The target was a SnoaL-like domain protein from Bacteroidota, and the sequence used may represent just one domain of it.

Target sequence: MNTTMTSKDAVAGFFSAFGSGDFEGVLNAFDDNVKIVAVREGALQEGSLYGTYEGREGLQAFLSGMGSEFNTQAFDVANVMGEGNVAFANGSFTHEIKKTGKLFSSDWALMCVVENGKIKEYHFFEDSQSYTEANQ

The site was a largely hydrophobic surface where helices met the edge of a sheet. On the target, F18, F23, V26, L27, L63 and M66 formed a greasy patch, bordered by the polar S20, E24, Q60 and S64. Alongside ran a strand from N71 to V77, with backbone groups available for hydrogen bonding.

The starting design was an 83-residue minibinder: QKFNPKIIFLFFLFFPLFDLLDAMESAKGNDEERRRLRRKFRRLMKRNLREVFENLADDDEVRAAARRALRLMRRKLRKIRRQ

The two are predicted to dock like this:
Amino acid sequence: MNTTMTSKDAVAGFFSAFGSGDFEGVLNAFDDNVKIVAVREGALQEGSLYGTYEGREGLQAFLSGMGSEFNTQAFDVANVMGEGNVAFANGSFTHEIKKTGKLFSSDWALMCVVENGKIKEYHFFEDSQSYTEANQ
Amino acid sequence: QKFNPKIIFLFFLFFPLFDLLDAMESAKGNDEERRRLRRKFRRLMKRNLREVFENLADDDEVRAAARRALRLMRRKLRKIRRQ
């Protein structure tokens, strides 16, 4: 019998796994059919991480893309909140963009839909103008 | 809650190795492809261990996370070899 995990707990667990380098914990936080939206819905465009990623292949592409493009210098989680199946988080980061050497700093927000203790929808929001400028 | 950026770096440094292990499992029955993927894995692992040793080795949290990741990789490789 599965113990029901709150949406807040599922998202907080994801961040805890990520922050401790727990590879299995990060991958297991997501539903097999997860929908990930990096800032904008739509097809992935060359030179940008923005778009929609689906399923395990999408999750792997999303994580690989972030690792390929960013050297993270700071990442802060300020709040995690949840009600029903929906959870929100916010914080800030600084990444160095590998291809330009420029810094990309942003506040961020995350909205997740959690079902059966797993993240089923994951929508990450940030300053897209700063992302574009740091990549030029 | 501030994250240790060296842990984030380690996560993304090692993530492509886990992708290669998954690819090797998916290539079950194709010995030629598995040998190609194993060579790529070995080269990337050597480079990544050097990076950890040179830049991250003085952080106890990073060393512990790296050891956990390496144990997991060995377990996955052992599973692949049994086939």

Its N-terminal loop paired with the target strand, its first helix laid a row of phenylalanines across the patch, and its third helix reached the target's S20, F23 and E24. All structures here were computed, and every effect on binding was a prediction drawn from the modelled interface, not a measurement. Each mutant was built on the best design so far, the incumbent, and compared with it.

## Mutant 1: I7M

I7M left predicted affinity essentially unchanged. The binder's I7 had rested against target S20, and the longer methionine also reached G21, while elsewhere a salt bridge between binder R75 and target E24 disappeared. This shallow stretch of small residues apparently offered little reward for extra reach. The starting design remained the incumbent.

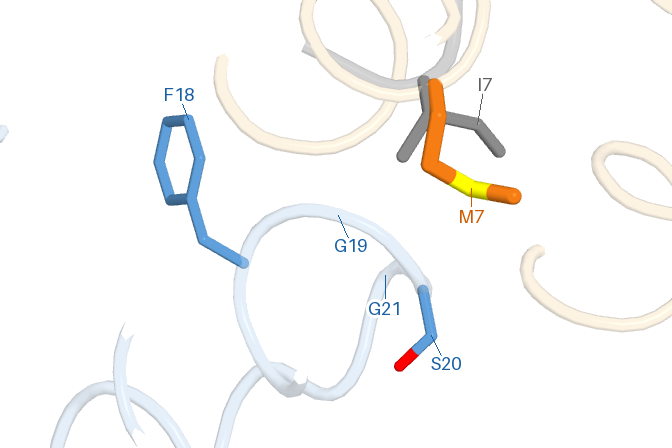
I7M beside target F18, G19, S20 and G21, with the old side chain in gray, the new one in orange and target residues in blue. The close-ups each come from a single predicted structure, whose polar contacts are dashed; the text follows the consensus of the predictions, so the two can differ.

## Mutant 2: L10F

L10F was expected to enhance affinity. Leucine at this first-helix position had only grazed target F23, whereas phenylalanine packed against it, and the binder's neighboring F11 picked up target G21. The larger ring probably closed a gap, covering more of an aromatic side chain that the binder already approached from several directions. The edit was kept.

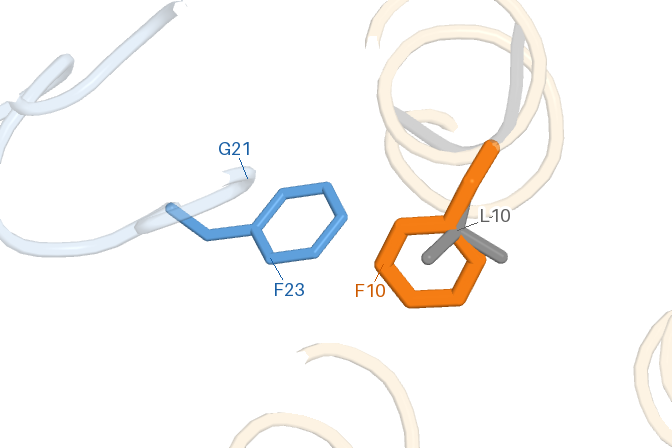
L10F with target G21 and F23.

## Mutant 3: F3I+F18Y+M73F

Predicted affinity increased with F3I+F18Y+M73F. In the binder's loop, F3 had touched target F15, F18, G19, F75 and V77. Isoleucine packed only on F75, but preserved the backbone hydrogen bond to it. In the first helix, the new Y18 extended its predecessor's contact with target F23 to E24 and L27, a boundary between greasy and polar surface that plausibly suited a ring tipped with a hydroxyl. In the third helix, F73 reached target F23, where methionine had made no consistent contact.

Elsewhere, binder D19 gained a hydrogen bond to target Q60, and binder F15 lost touch with target S64. No single edit could be credited, and all three passed into the new incumbent.

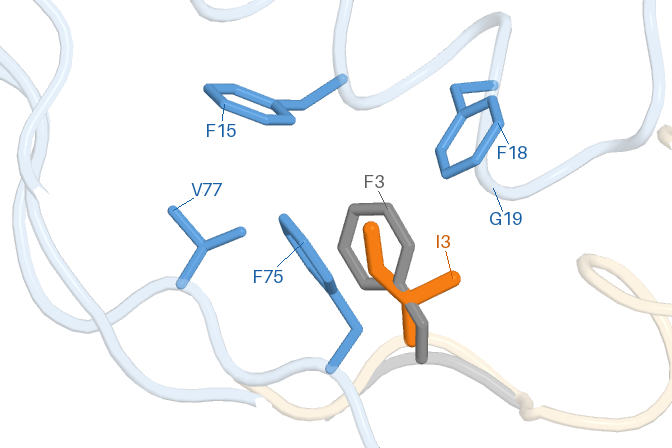
F3I with target F15, F18, G19, F75 and V77.

## Mutant 4: F73K

The F73K mutant was expected to be a weaker binder. Lysine made no lasting contact with the target, giving up the ring packing on F23. The return of the salt bridge from binder R75 to target E24, and some extra packing by binder I3 and F11, did not compensate. Since neither methionine nor lysine had engaged F23 from here, a broad, rigid ring seemed the better fit, and F73 stayed.

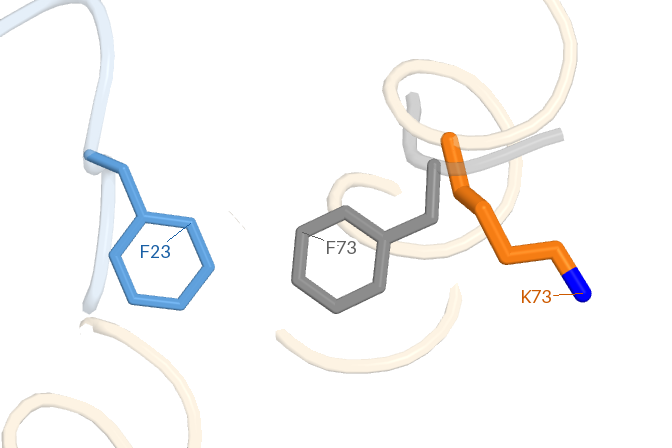
F73K with target F23.

## Mutant 5: F12S+D22Y

F12S+D22Y was expected to reduce affinity. The binder's F12 had spanned target F18, L63, M66 and G67, and serine retained only G67. Farther along the helix, tyrosine replaced D22's hydrogen bond to target Q60 with packing on R56, E57 and Q60. Binder F10 also slipped off target F23. Uncovering the hydrophobic patch under position 12 was the likelier cause, although the edits were not tested separately. Both were discarded.

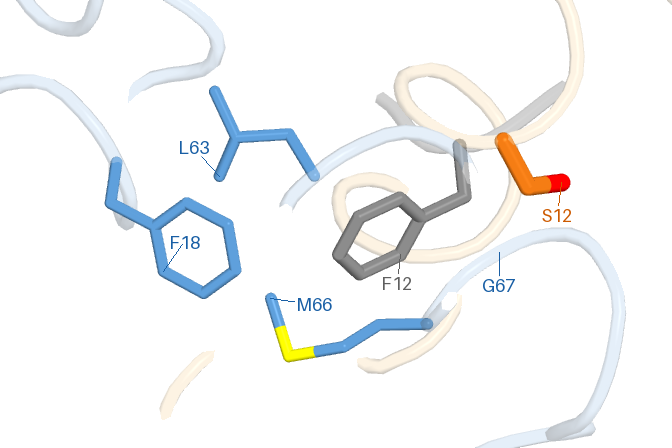
F12S with target F18, L63, M66 and G67.

## Mutant 6: F15L

F15L made no appreciable difference to predicted affinity. The binder's F15 had covered target F23, L27, Q60 and L63, while leucine held only F23 and L63. Binder D19 also lost its hydrogen bond to target Q60. A medium-sized hydrophobe bridging F23 and L63 therefore looked sufficient here, but with nothing gained, the incumbent stood.

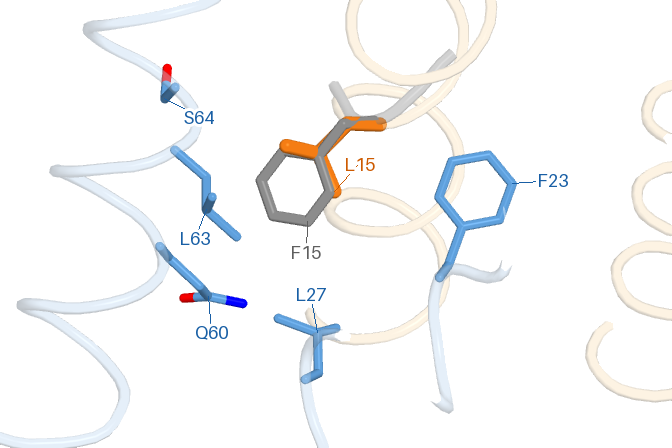
F15L with target F23, L27, Q60, L63 and S64.

## Mutant 7: I7H+F11M

Predicted affinity fell sharply with I7H+F11M. Histidine at binder position 7 gave up target S20, while staying on G19 and forming a hydrogen bond to its backbone. Methionine at position 11 kept target F18, G21 and F23 but no longer reached V26. These modest contact changes did not fully explain so large a drop. A flexible chain may have filled the space between the target's rings less well than phenylalanine, or histidine may have fitted poorly against the backbone. Neither edit was retained.

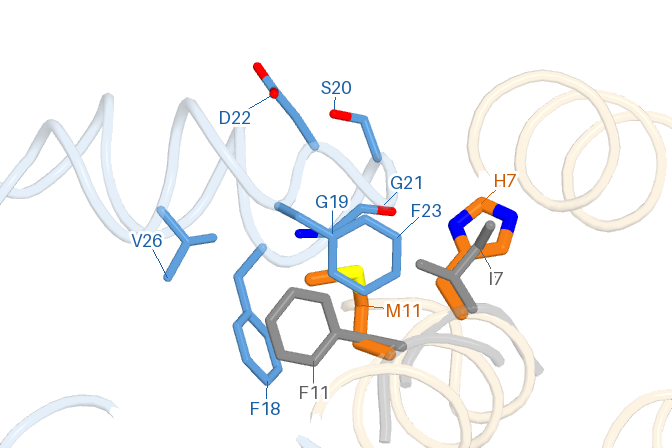
I7H+F11M with target F18, G19, S20, G21, D22, F23 and V26.

## Mutant 8: I3F+F11R+Y18H

I3F+F11R+Y18H was expected to be a far weaker binder. It could not be placed reliably on the target, so there were no new contacts to interpret. I3F restored a residue that the starting design had accommodated, and Y18H shrank the ring lying over target F23, E24 and L27. The main suspect was F11R, which put a charge where the binder had nestled among target F18, F23 and V26, though this mutant could not establish that. The incumbent was unchanged.

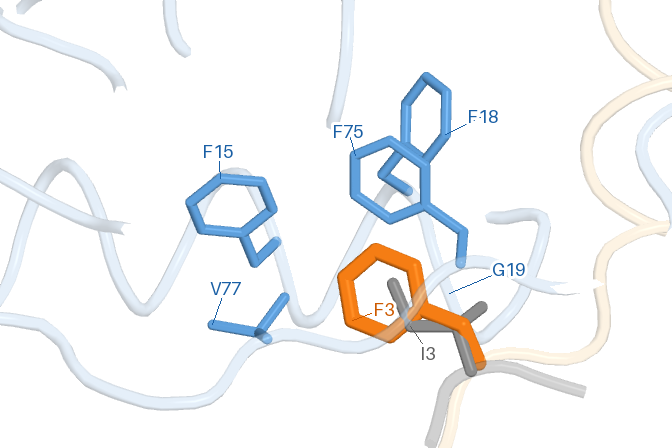
I3F with target F15, F18, G19, F75 and V77.

## Mutant 9: I8T

With I8T, predicted affinity decreased. The binder's I8 had packed against target F18, T72 and F75, where helix met strand. Threonine kept F18 and T72 but lost F75. It branches like isoleucine, yet is shorter and carries a hydroxyl, which suggested that this corner needed both reach and a nonpolar surface. Isoleucine stayed.

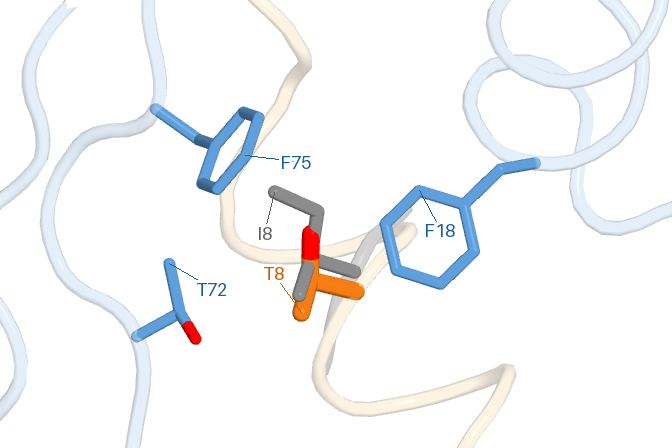
I8T with target F18, T72 and F75.

## Mutant 10: I7F+F15L

I7F+F15L was expected to reduce affinity substantially. Phenylalanine at binder position 7 added target G21 to the existing contacts with G19 and S20, and L15 again held only target F23 and L63. Meanwhile, binder F11 lost target G21 and binder F73 lost target F23.

Because F15L alone had been neutral on this incumbent, the evidence pointed to I7F, by itself or in combination. A rigid ring against the target's backbone may have displaced neighboring binder residues, where flexible methionine had earlier been tolerated. The pair was dropped.

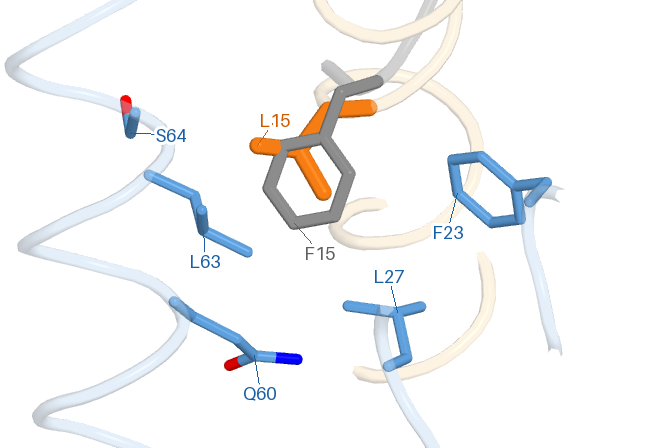
F15L with target F23, L27, Q60, L63 and S64.

## Mutant 11: D22L

Predicted affinity held steady with D22L. The binder's aspartate had formed a hydrogen bond to target Q60, while leucine merely brushed L27 and Q60. That bond was evidently dispensable, perhaps because water competes well for polar groups at the rim of an interface. The edit was not adopted.

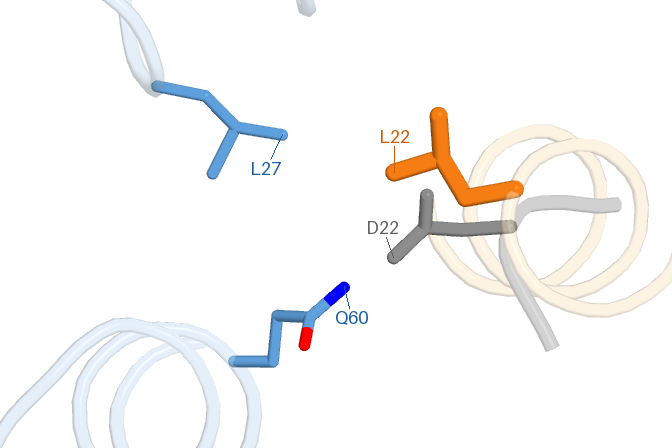
D22L with target L27 and Q60.

## Mutant 12: D19L+D22L

The D19L+D22L mutant was expected to be a stronger binder. Both aspartates in the binder's first helix had been hydrogen-bonded to target Q60. Now L19 packed against Q60, which binder F15 no longer touched, and L22 again made only glancing contact with target L27 and Q60.

Since D22L alone had been neutral, the gain probably came from D19L, possibly with help from its partner. Leucine can lie along the nonpolar part of a glutamine side chain, and it avoids the cost of stripping water from a charged group. This mutant became the incumbent.

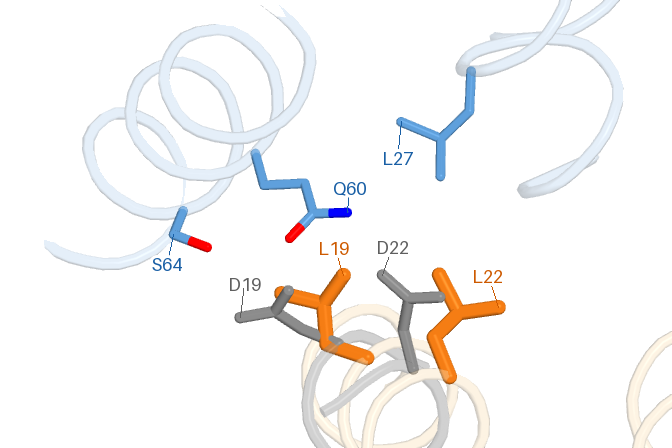
D19L+D22L with target L27, Q60 and S64.

## Mutant 13: Q1M+F9K

Q1M+F9K was expected to bind about as well as the incumbent. At the binder's N-terminus, methionine preserved the backbone hydrogen bond to target V77 and added packing on target F15. Binder position 9 only skimmed target N71, whether it held phenylalanine or lysine, which probably explained why a charge was tolerated there. Neither edit was carried forward.

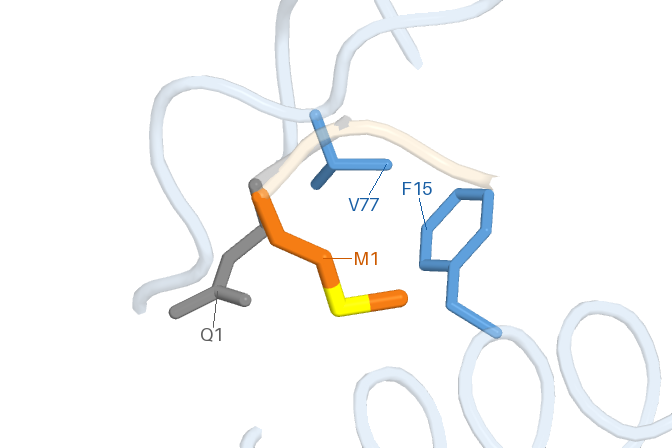
Q1M with target F15 and V77.

## Mutant 14: Q1M+F15L

No clear change in predicted affinity followed Q1M+F15L. The binder's M1 again touched target F15 while keeping the backbone bond to V77. Leucine at binder position 15 let go of target L27 but held F23 and L63, reinforcing the idea that those were its important partners. The incumbent remained in place.

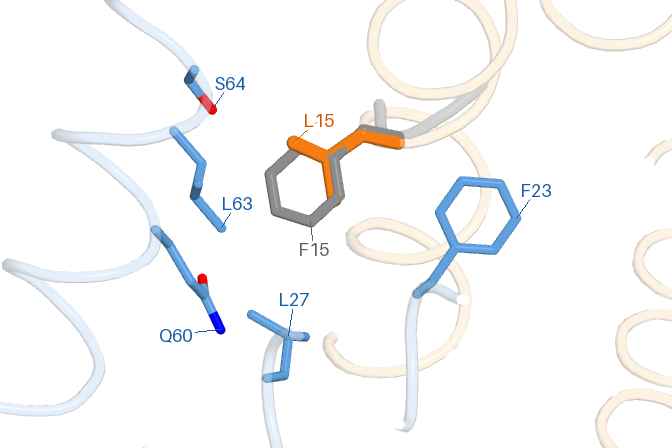
F15L with target F23, L27, Q60, L63 and S64.

## Mutant 15: Q1L+F15V+Y18K

Q1L+F15V+Y18K brought a large decrease in predicted affinity. The binder's L1 maintained the backbone bond to target V77, but V15 lost target L27 and L63, leaving only F23. K18 still lay against target F23 and L27 and formed a salt bridge with E24. Binder I3 shifted its packing from target F75 to F18 and G19.

Valine may have been too short to bridge the patch as leucine had, and lysine may have covered it less well than tyrosine. The blame could not be divided, but the new salt bridge did not rescue the mutant, which was set aside.

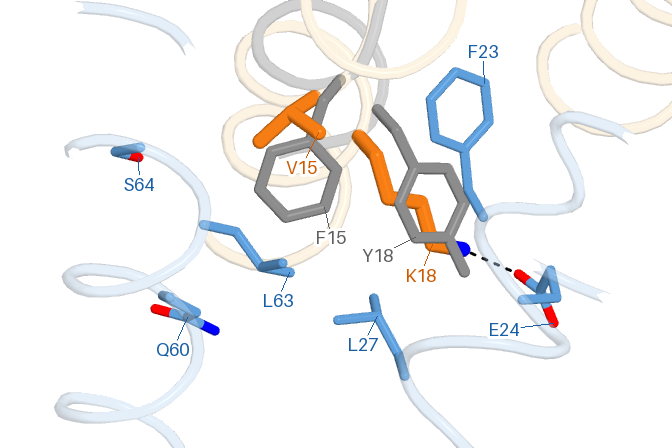
F15V+Y18K with target F23, E24, L27, Q60, L63 and S64.

## Mutant 16: Q1M

Q1M by itself was expected to have little effect on affinity. The backbone hydrogen bond to target V77 persisted, though this time methionine did not pack on target F15. Binder position 1 appeared to work through its main chain, whichever side chain it carried, and glutamine stayed.

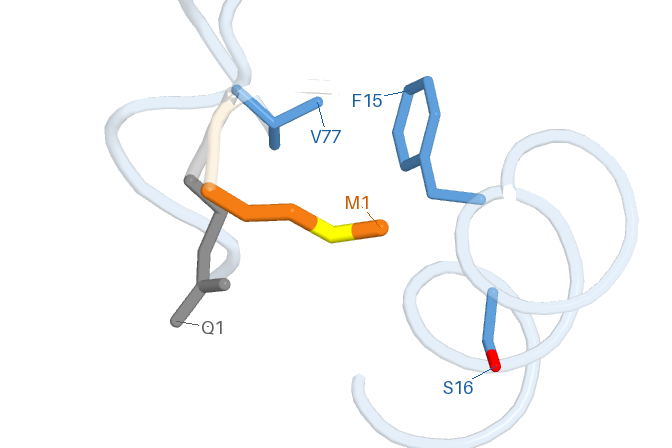
Q1M with target F15, S16 and V77.

## The resulting design

Mutant 12 was the best overall, carrying F3I+L10F+F18Y+D19L+D22L+M73F. Its interface was modelled with confidence, and it was expected to be a much stronger binder than the starting design.

Final sequence: QKINPKIIFFFFLFFPLYLLLLAMESAKGNDEERRRLRRKFRRLMKRNLREVFENLADDDEVRAAARRALRLFRRKLRKIRRQ

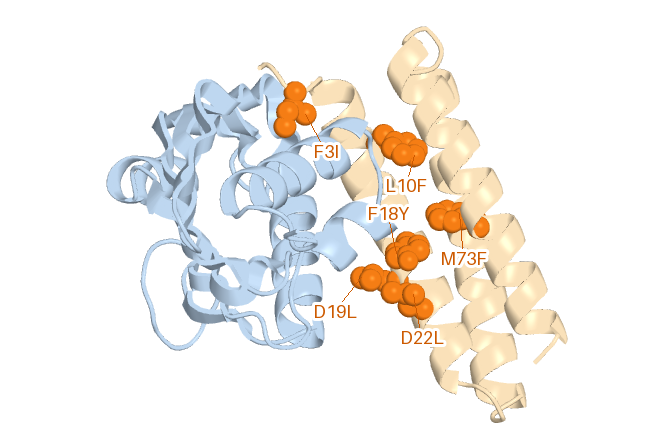
The whole final complex, with the target in pale blue, the binder in pale orange and side chains that differ from the start as orange spheres.

## What this target wants

The predictions favored surrounding target F23 with hydrophobic side chains. The best design did so with rings at binder positions 10, 11, 14, 15, 18 and 73, and single edits supported phenylalanine at 10 and 73 most directly. Position 15 accepted leucine, which still reached target L63. Binder F11 and F12 covered the patch around target F18 and looked worth preserving, although they were only changed alongside other edits. At position 8, isoleucine reaching target F75 was preferred to threonine.

At the edges, the modelled interface relied on backbone pairing from binder positions 1 and 3 to target V77 and F75, with some freedom in the side chains. Beside target Q60, leucines at binder 19 and 22 were favored over a pair of aspartates, while the peripheral position 9 tolerated lysine.

The predictions argued against rings at binder position 7, where isoleucine or methionine sufficed, and against small or charged residues over the hydrophobic patch. New hydrogen bonds and salt bridges did not make up for lost packing in the mutants that traded one for the other.